The starting design is an 86-residue minibinder against a Zn-ribbon domain-containing OB-fold protein from unclassified Candidatus Bathyarchaeota.

Target sequence: MKQPGPEKVLKEEKIDEEYWKNWEREGGWRPVGWKIVEMNDGPTLNDLKSEHFMIVHRPHANFYHHSYGKVSKFFMGLLEGTLYGTKCPKCGLVYCPPRAHCYNPKCKLQETVWIELPKKGEVYSYTVMAIAWPSMAHLQPLVGAMVRIEGTNTCLPMTMRNVDPEKVNIGLKVNIHIEKKPKGDLLDVYATPAEEPKPPKRTPEELKRFKEDMEKTRAWVKKTFGTK

Starting binder sequence: HDDFFDELDDFFDDFMDNHPHFNNDTMKEFAEELSDFMNDFMEEHGDDFNFKFYVSPDNEDVDMKEQMEWFMMWLHELFDHMFDHH

A model of the two together, with the target as the first chain:
């Protein structure tokens, strides 16, 4: 049985030491650097001799370094502006978020293949939240969504932009975007409406509750972060 | 607070243990329980926080347990510093 070889660094973005000193104000928990490495001659079920992995550097009280493991290519794709998913060659299920192996029990852990996905989807579910995140505190309330990417059987979580929180609807078609300067995590991805939103049909009671919830969220943001 | 993320992780683990078959009905229940967890946690810290999910009853069944793990990863990235300063 072969031992894994030493890692070989293929590409990296060095830790920004000045950004790290101000991480609480600039980006919170988000990565401050990354590297892409090749692991030589690691035995796998796939008989691969090497795999590429993305390791991200996250600030905290101490530096944390973690590998995205088998889903590294998804995050490496974000660095290139490409949205990747995986497809089971046996049953045809398409995953984004990616899976290394098929979920369908009949496929007996069939290894999936990477495919490029379109940057289009629809809102599967959404939420409106107040988030204590320094770089986005002024954008509260924030809309988050589980988005079903076109051609997939799964949903990817992301923020939404350019949408009135009161007007989001399930089934809303969206365009998916990757930040021009990605940091190497899921916050690199966001959605915007691709059509005019069609507010959900609400009973008078549901509408009242929704408006009260929105007012509470806005009040909390004002109390917590102040008015600007 | 590290306590928030520990409690969030405990909430997620407990929910998944009690719901081995994740489907659209489970997603609606998760959204309600997550909202309650968030609001209860914030109330204990003296805040009147409002966190809500809205899920369509007519959604296709996209029942992947792993999707919820990715949602939790995304949620951690969003909440990373909300309670870290003291």
């Amino acid at each position: 049985m072969k031992q894994p070889g030493p890692e070989k660094v293929l590409k990296e973005e060095k830790i920004d030491e000045e950004y790290w000193k101000n991480w609480e104000r600039e980006g919170g928990w988000r990565p401050v650097g990354w590297k892409i490495v090749e692991m030589n001659d690691g035995p796998t079920l796939n008989d691969l001799k090497s795999e590429h992995f993305m390791i991200v550097h996250r600030p905290h009280a101490n530096f944390y370094h973690h590998s995205y493991g088998k889903v590294s290519k998804f995050f490496m794709g974000l660095l290139e502006g490409t949205l990747y998913g995986t497809k089971c060659p046996k049953c045809g299920l398409v995953y984004c978020p990616p899976r290394a192996h098929c979920y369908n029990p009949k496929c007996k852990l069939q290894e999936t293949v990477w495919i490029e996905l379109p940057k289009k989807g629809e809102v599967y579910s959404y939420t409106v939240m107040a988030i204590a995140w320094p770089s986005m505190a002024h954008l509260q309330p924030l809309v988050g969504a589980m988005v079903r990417i076109e051609g997939t059987n799964t949903c990817l979580p992301m923020t939404m932009r350019n949408v009135d929180p009161e007007k989001v609807n399930i089934g809303l078609k969206v365009n998916i975007h990757i930040e021009k300067k990605p940091k190497g995590d899921l916050l690199d991805v966001y959605a915007t409406p691709a059509e005019e939103p069609k507010p959900p049909k609400r009973t008078p009671e549901e509408l009242k509750r929704f408006k009260e919830d929105m007012e509470k969220t806005r009040a909390w943001v004002k109390k917590t972060f102040g008015t600007k | 607070h590290d306590d928030f993320f520990d409690e969030l992780d405990d909430f997620f683990d407990d929910f998944m243990d009690n719901h081995p078959h994740f489907n659209n009905d489970t997603m609606k229940e998760f959204a309600e329980e997550l909202s309650d967890f968030m609001n209860d946690f914030m109330e204990e810290h003296g805040d009147d926080f409002n966190f809500k999910f809205y899920v369509s009853p007519d959604n296709e069944d996209v029942d992947m347990k792993e999707q919820m793990e990715w949602f939790m990863m995304w949620l951690h990235e969003l909440f990373d510093h909300m309670f870290d300063h003291h």

The binder's strand pairs with the target strand at Tyr126 and Val128, and the following loop passes target Tyr124. The binder's third helix lies across a largely nonpolar surface that includes target Pro97, Met129, Met146 and Leu186. All structures and binding effects described here are computed, and none has been measured.

Each trial alters the current lead, initially the starting design. Replacements always refer to binder residues.

## Trial 1

Binder Phe51 rests against target Met129, while Trp74 fits among target residues including Met129, Pro157, Met158 and Leu186. What is the predicted binding outcome of Phe51Leu with Trp74Lys?

Result: A reduction. The variant cannot be placed reliably on the target. Burying a charged lysine in a nonpolar site is a plausible cause, though Phe51Leu may contribute.

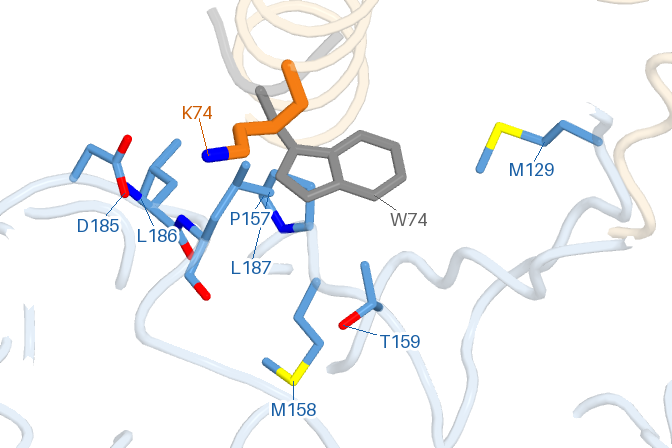
Trp74Lys, overlaid on the earlier pose near target Met129, Pro157 and Leu186, with the old side chain gray, the new one orange and target residues blue. The close-ups each come from a single predicted structure, whose polar contacts are dashed; some don't hold up in repeat predictions, and the text doesn't count them.

## Trial 2

Trp74Leu shrinks the same tryptophan. His81Tyr replaces a histidine that touches target Trp23, Gly28 and Trp29 and hydrogen-bonds to the Trp29 backbone. Would the modelled complex be more or less stable?

Result: About equally stable, so neither is kept. Leu74 retains target Pro157, Met158 and Leu186, while Tyr81 meets target Gly27 and Met136. A smaller side chain seems tolerable at position 74 if it remains nonpolar.

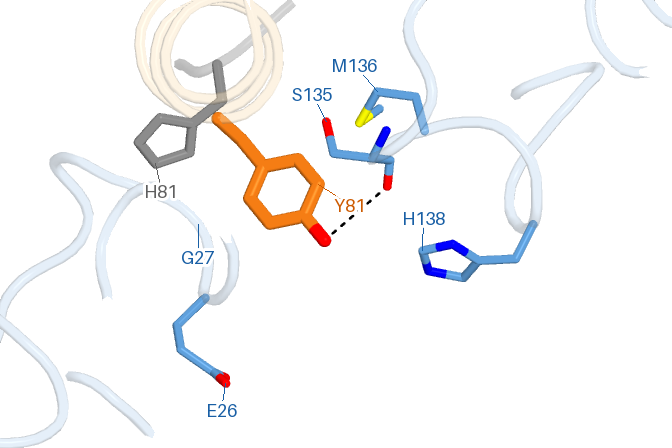
His81Tyr near target Gly27 and Met136, with the old binder overlaid on the new pose.

## Trial 3

Binder Asp47 forms a salt bridge from a loop to target Lys223, and Phe79, in the third helix, touches target Ile131. In what direction, if any, would Asp47Phe with Phe79Gln move predicted binding?

Result: It stays put, as does the current lead. Phe47 gives up the salt bridge and only grazes target Trp220, while Gln79 still reaches target Ile131. Neither original side chain appears essential.

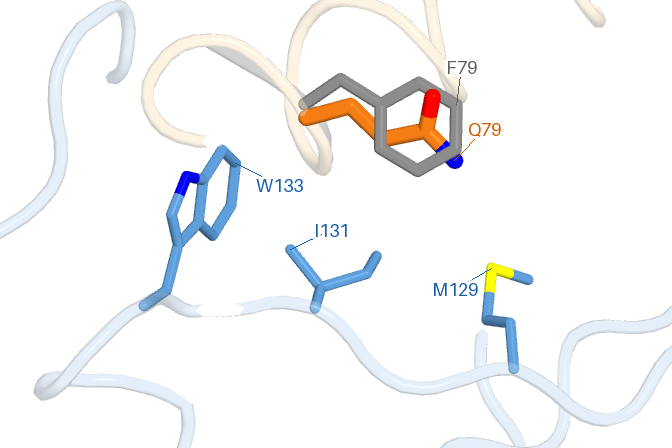
Phe79Gln beside target Met129, Ile131 and Trp133.

## Trial 4

Early in the third helix, binder Gln67 touches target Thr154 and hydrogen-bonds to the backbone of target Cys155. What is the expected binding outcome of Gln67Tyr?

Result: No meaningful shift, and glutamine stays. Tyrosine keeps the Thr154 contact without the hydrogen bond, suggesting that the bond is dispensable or that the ring compensates.

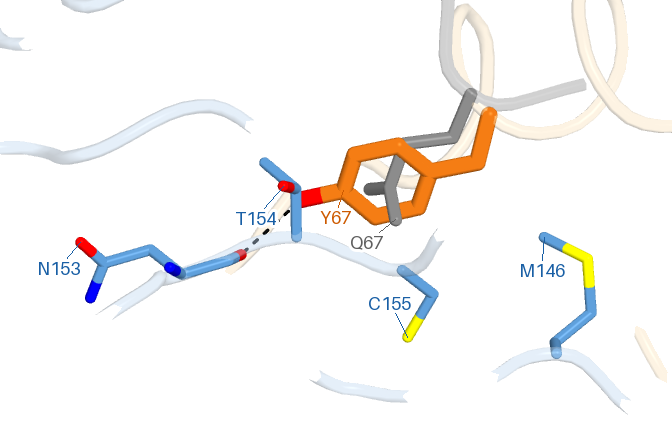
Gln67Tyr near target Thr154 and Cys155.

## Trial 5

Binder Ser56 sits just past the strand, against target Ile170. If Ser56Gly went into the binder, would the modelled complex be more or less stable?

Result: More stable, and this variant becomes the current lead. Gly56 makes a backbone-to-backbone hydrogen bond with target Tyr124, and binder Asn59 now bonds to the backbone of target Asn153. Glycine allows backbone angles that other residues disfavor, which probably lets the strand pairing extend.

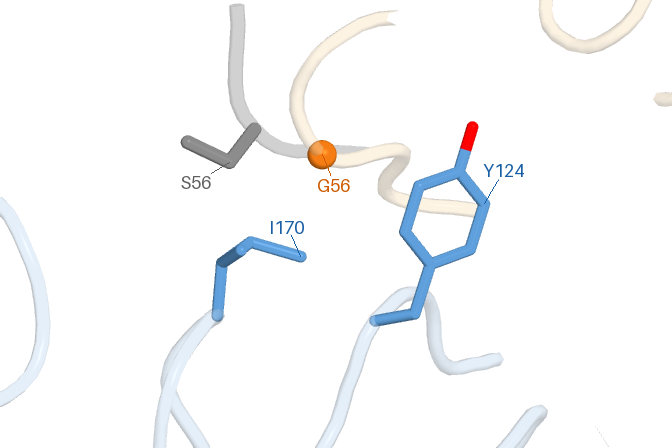
Ser56Gly beside target Tyr124 and Ile170.

## Trial 6

Binder Asp58, in the loop, only brushes target Tyr124, while Phe71, in the third helix, leans on target Met146. Which way, if any, would Asp58Ser with Phe71Pro move predicted binding?

Result: Downward, so both are dropped. Pro71 touches target Met146 and Pro157, but binder Val62 loses target Asn153 and Thr154. Proline lacks the backbone hydrogen-bond donor a helix needs, making it the likelier cause, although the two effects are not separated.

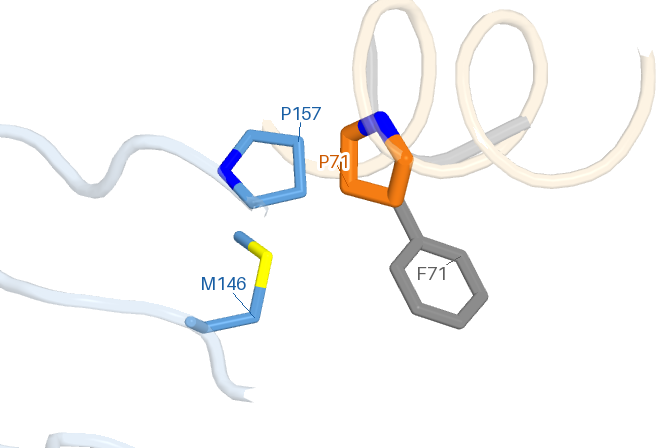
Phe71Pro against target Met146 and Pro157.

## Trial 7

Binder Asn59 bonds to the backbone of target Asn153, and Trp70 nestles among target Val71, Phe75, Pro97, Pro98 and Leu186. What is the predicted binding outcome of Asn59Ile with Trp70Arg?

Result: A large reduction, and the current lead stands. Ile59 meets target Tyr124. Arg70 retains only Pro97 from that pocket and lies near the positive target Arg99. Lost nonpolar packing and charge repulsion probably account for much of the drop.

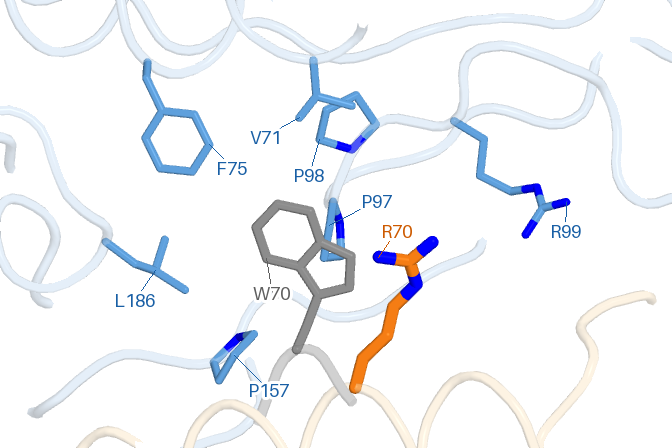
Trp70Arg among target Phe75, Pro97, Pro98, Arg99 and Leu186.

## Trial 8

Binder Glu77 forms a salt bridge with target Arg58 and bonds to the backbone of target Leu186, while lying near the negative target Asp185. Would Glu77Phe make the modelled complex more or less stable?

Result: About equally stable, and it is not kept. Phe77 lies against target Trp29, Arg58, Leu186 and Leu187. New packing and relief from repulsion may balance the lost polar bonds.

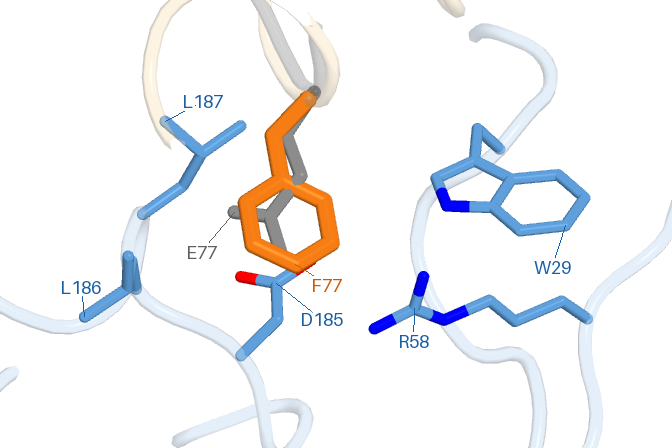
Glu77Phe near target Trp29, Arg58, Asp185 and Leu186.

## Trial 9

Binder Glu66 forms a salt bridge with target Arg99, one helical turn from where Trp70 meets target Pro97 and Pro98. In what direction would Glu66Gln with Trp70Arg move predicted binding?

Result: Sharply downward, so neither is kept. No dependable bound arrangement emerges. Both variants carrying Arg70 fare badly, which points to the tryptophan's importance, though neither changes it alone.

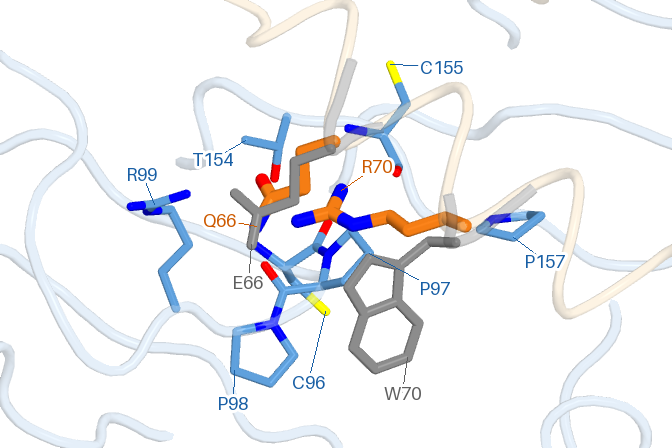
Trp70Arg and Glu66Gln, overlaid on the earlier pose near target Pro97, Pro98 and Arg99.

## Trial 10

On the binder's strand, Phe51 contacts target Thr127 and Met129, and Val55 contacts target Tyr124. What is the computed binding outcome of Phe51Tyr with Val55His?

Result: No meaningful shift, leaving the current lead in place. Tyr51 keeps both contacts, while His55 only skims target Tyr124, Ser125 and Ile170. The strand may tolerate these replacements because its pairing relies on backbone atoms.

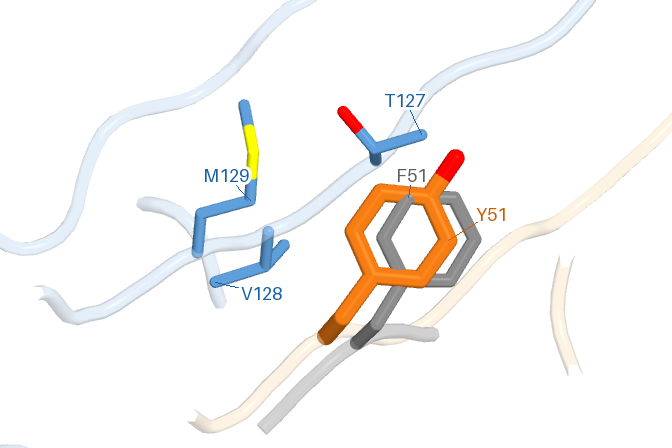
Phe51Tyr beside target Thr127, Val128 and Met129.

## Trial 11

Binder Glu66 pairs with target Arg99, and Leu78, further along the helix, touches target Met129, Trp133 and Leu142. With Glu66Leu and Leu78Pro, would the modelled complex be more or less stable?

Result: Far less stable, and both are discarded. The binder's placement is too uncertain to read contacts. Leucine cannot form the salt bridge and proline probably distorts the helix, so either could contribute.

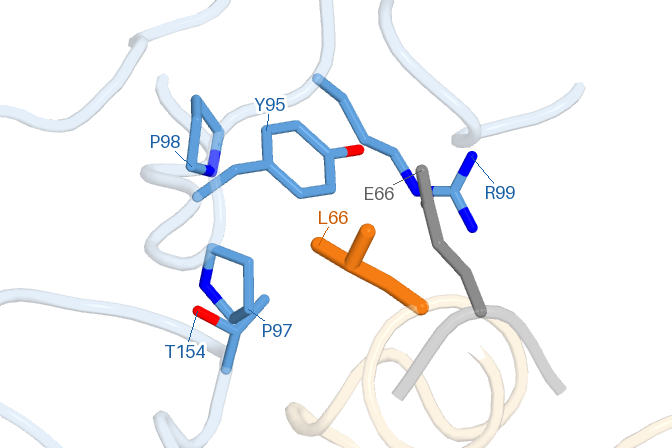
Glu66Leu near target Tyr95, Pro97 and Arg99.

## Trial 12

Binder Val55 ends the strand against target Tyr124. Which way, if any, would Val55Ile move predicted binding?

Result: Neither way, so valine stays. Ile55 makes only glancing contact with target Tyr124, Ser125 and Ile170. As with histidine, extra bulk here seems to add little.

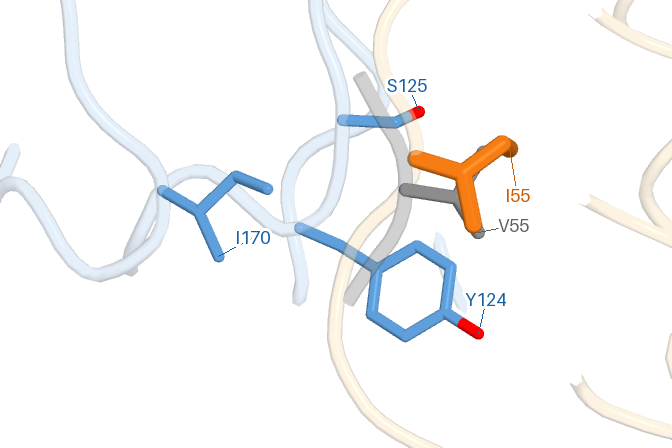
Val55Ile near target Tyr124, Ser125 and Ile170.

## Trial 13

Binder Asn59 bonds to the backbone of target Asn153, while Glu77 sits by target Arg58, Asp185 and Leu186. What is the predicted binding outcome of Asn59Ile with Glu77Gln?

Result: An improvement, and both enter the current lead. Ile59 rests against target Tyr124 and Asn153. Gln77 loses the salt bridge but keeps the bond to the target Leu186 backbone, with no charge to repel Asp185. Phenylalanine removes both charge and bond, which may be why it brings no gain. Ile59 could also be responsible, and its presence here further implicates Arg70 in Trial 7.

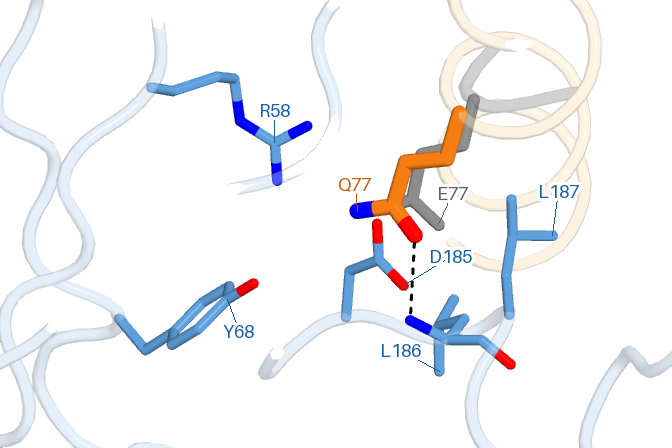
Glu77Gln among target Arg58, Asp185, Leu186 and Leu187.

## Trial 14

Binder Asp58 now has no consistent target contact, and Ile59 touches target Tyr124 and Asn153. If Asp58Phe and Ile59Asn went in, would the modelled complex be more or less stable?

Result: Much more stable, and this becomes the current lead. Phe58 settles against target Tyr124, Ser125, Met146 and Cys155, while the restored Asn59 hardly reaches target Asn153. Binder Asp48 also gains a backbone hydrogen bond with target Ala132. Burial of the new ring is the likeliest explanation, although Asp58Phe is not tested alone.

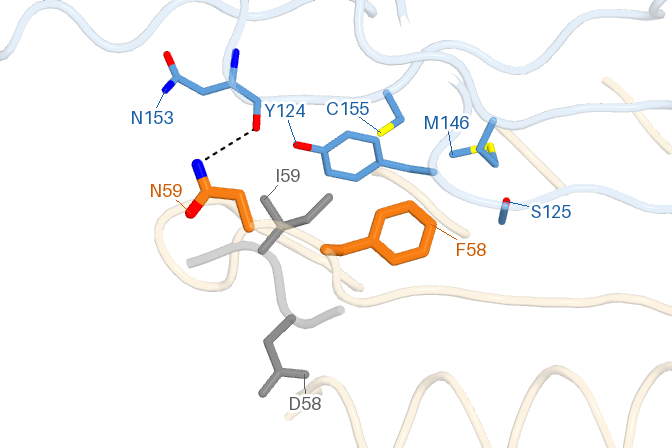
Asp58Phe and Ile59Asn near target Tyr124, Ser125, Met146, Asn153 and Cys155.

## Trial 15

Near the end of the third helix, binder Asp84 lightly brushes target Trp23. In what direction, if any, would Asp84His move predicted binding?

Result: It stays put, and aspartate remains. His84 reaches target Gly27 and Gly28, while binder His85 loses target Glu24. The helix end may simply trade one peripheral contact for another.

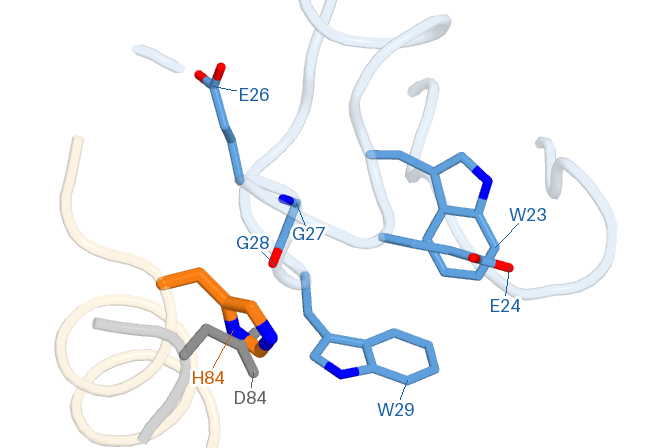
Asp84His near target Trp23, Gly27 and Gly28.

## Trial 16

Binder Met42, in the second helix, has no lasting target contact in the current lead, while Asp80 touches and hydrogen-bonds to target Trp29. What is the expected binding outcome of Met42Phe with Asp80His?

Result: An improvement, and both join the current lead. Phe42 just grazes target Ile131 and Trp133, and His80 lies against target Trp29 without the hydrogen bond. These contacts do not explain the gain or show which replacement supplies it.

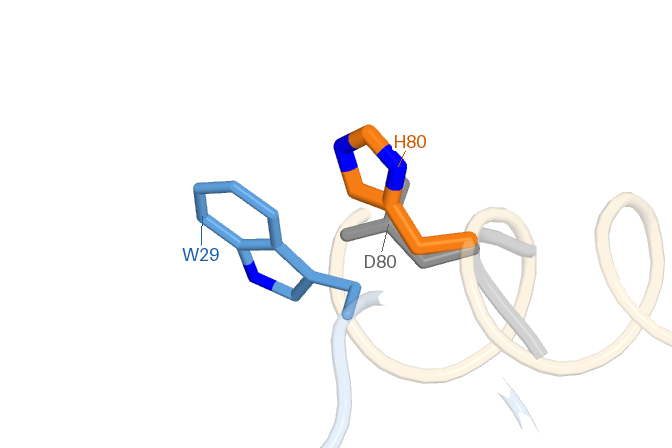
Asp80His beside target Trp29.

## Trial 17

Binder Asn23 lies in a loop with no regular target contact, and Glu66 leans on target Arg99 in a salt bridge. Would Asn23Asp with Glu66Asp make the modelled complex more or less stable?

Result: About equally stable, so neither is kept. Asp23 remains disengaged, and Asp66 preserves the salt bridge with less packing. Side-chain length at position 66 seems to matter little when the charge remains.

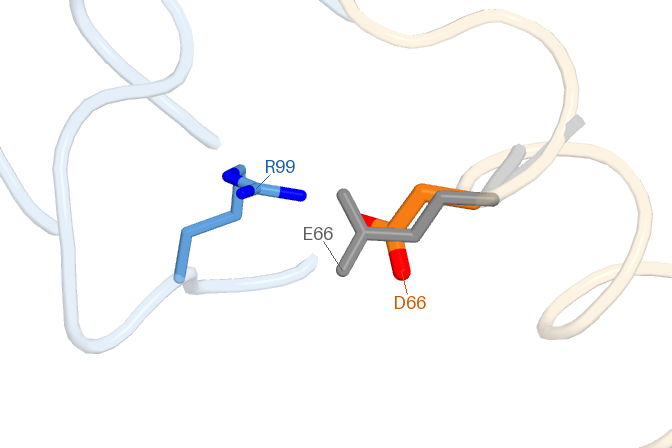
Glu66Asp beside target Arg99.

## The final design and the target's preferences

The best design is the Trial 16 variant, predicted to bind far better than the start. It carries Met42Phe, Ser56Gly, Asp58Phe, Glu77Gln and Asp80His, with position 59 back at asparagine.

Final binder sequence: HDDFFDELDDFFDDFMDNHPHFNNDTMKEFAEELSDFMNDFFEEHGDDFNFKFYVGPFNEDVDMKEQMEWFMMWLHQLFHHMFDHH

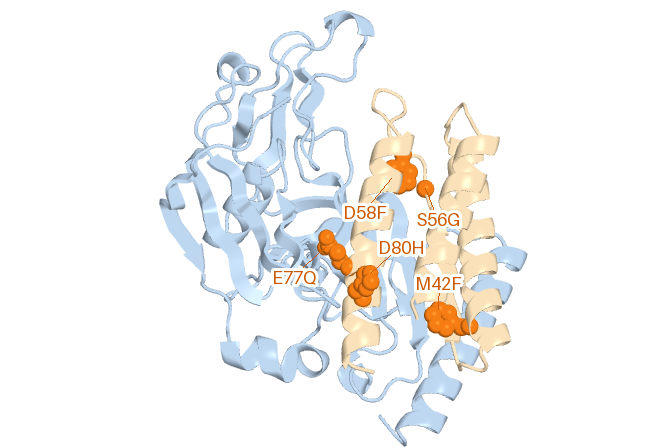
The final complex, with the target pale blue, the binder pale orange and side chains that differ from the start as orange spheres.

The predictions favor a binder whose backbone pairs along target Tyr124 to Ala132, with glycine at binder position 56 extending that pairing. They also favor a loop carrying Phe58, whose ring covers the patch around target Met146 and Cys155.

In the binder's third helix, they favor tryptophan at 70 and nonpolar side chains at 71, 74 and 78, with leucine tolerated at 74. An acidic residue at 66 suits target Arg99, and a neutral hydrogen-bonding residue at 77 suits the site beside target Asp185. Binder Phe42 and His80 are favored as a pair, while positions 47, 55, 67, 79, 81 and 84 appear more permissive.

The variants predicted to bind worse all carry paired replacements, but together they suggest two things to avoid: positive charge at the nonpolar anchors 70 and 74, and proline within the third helix.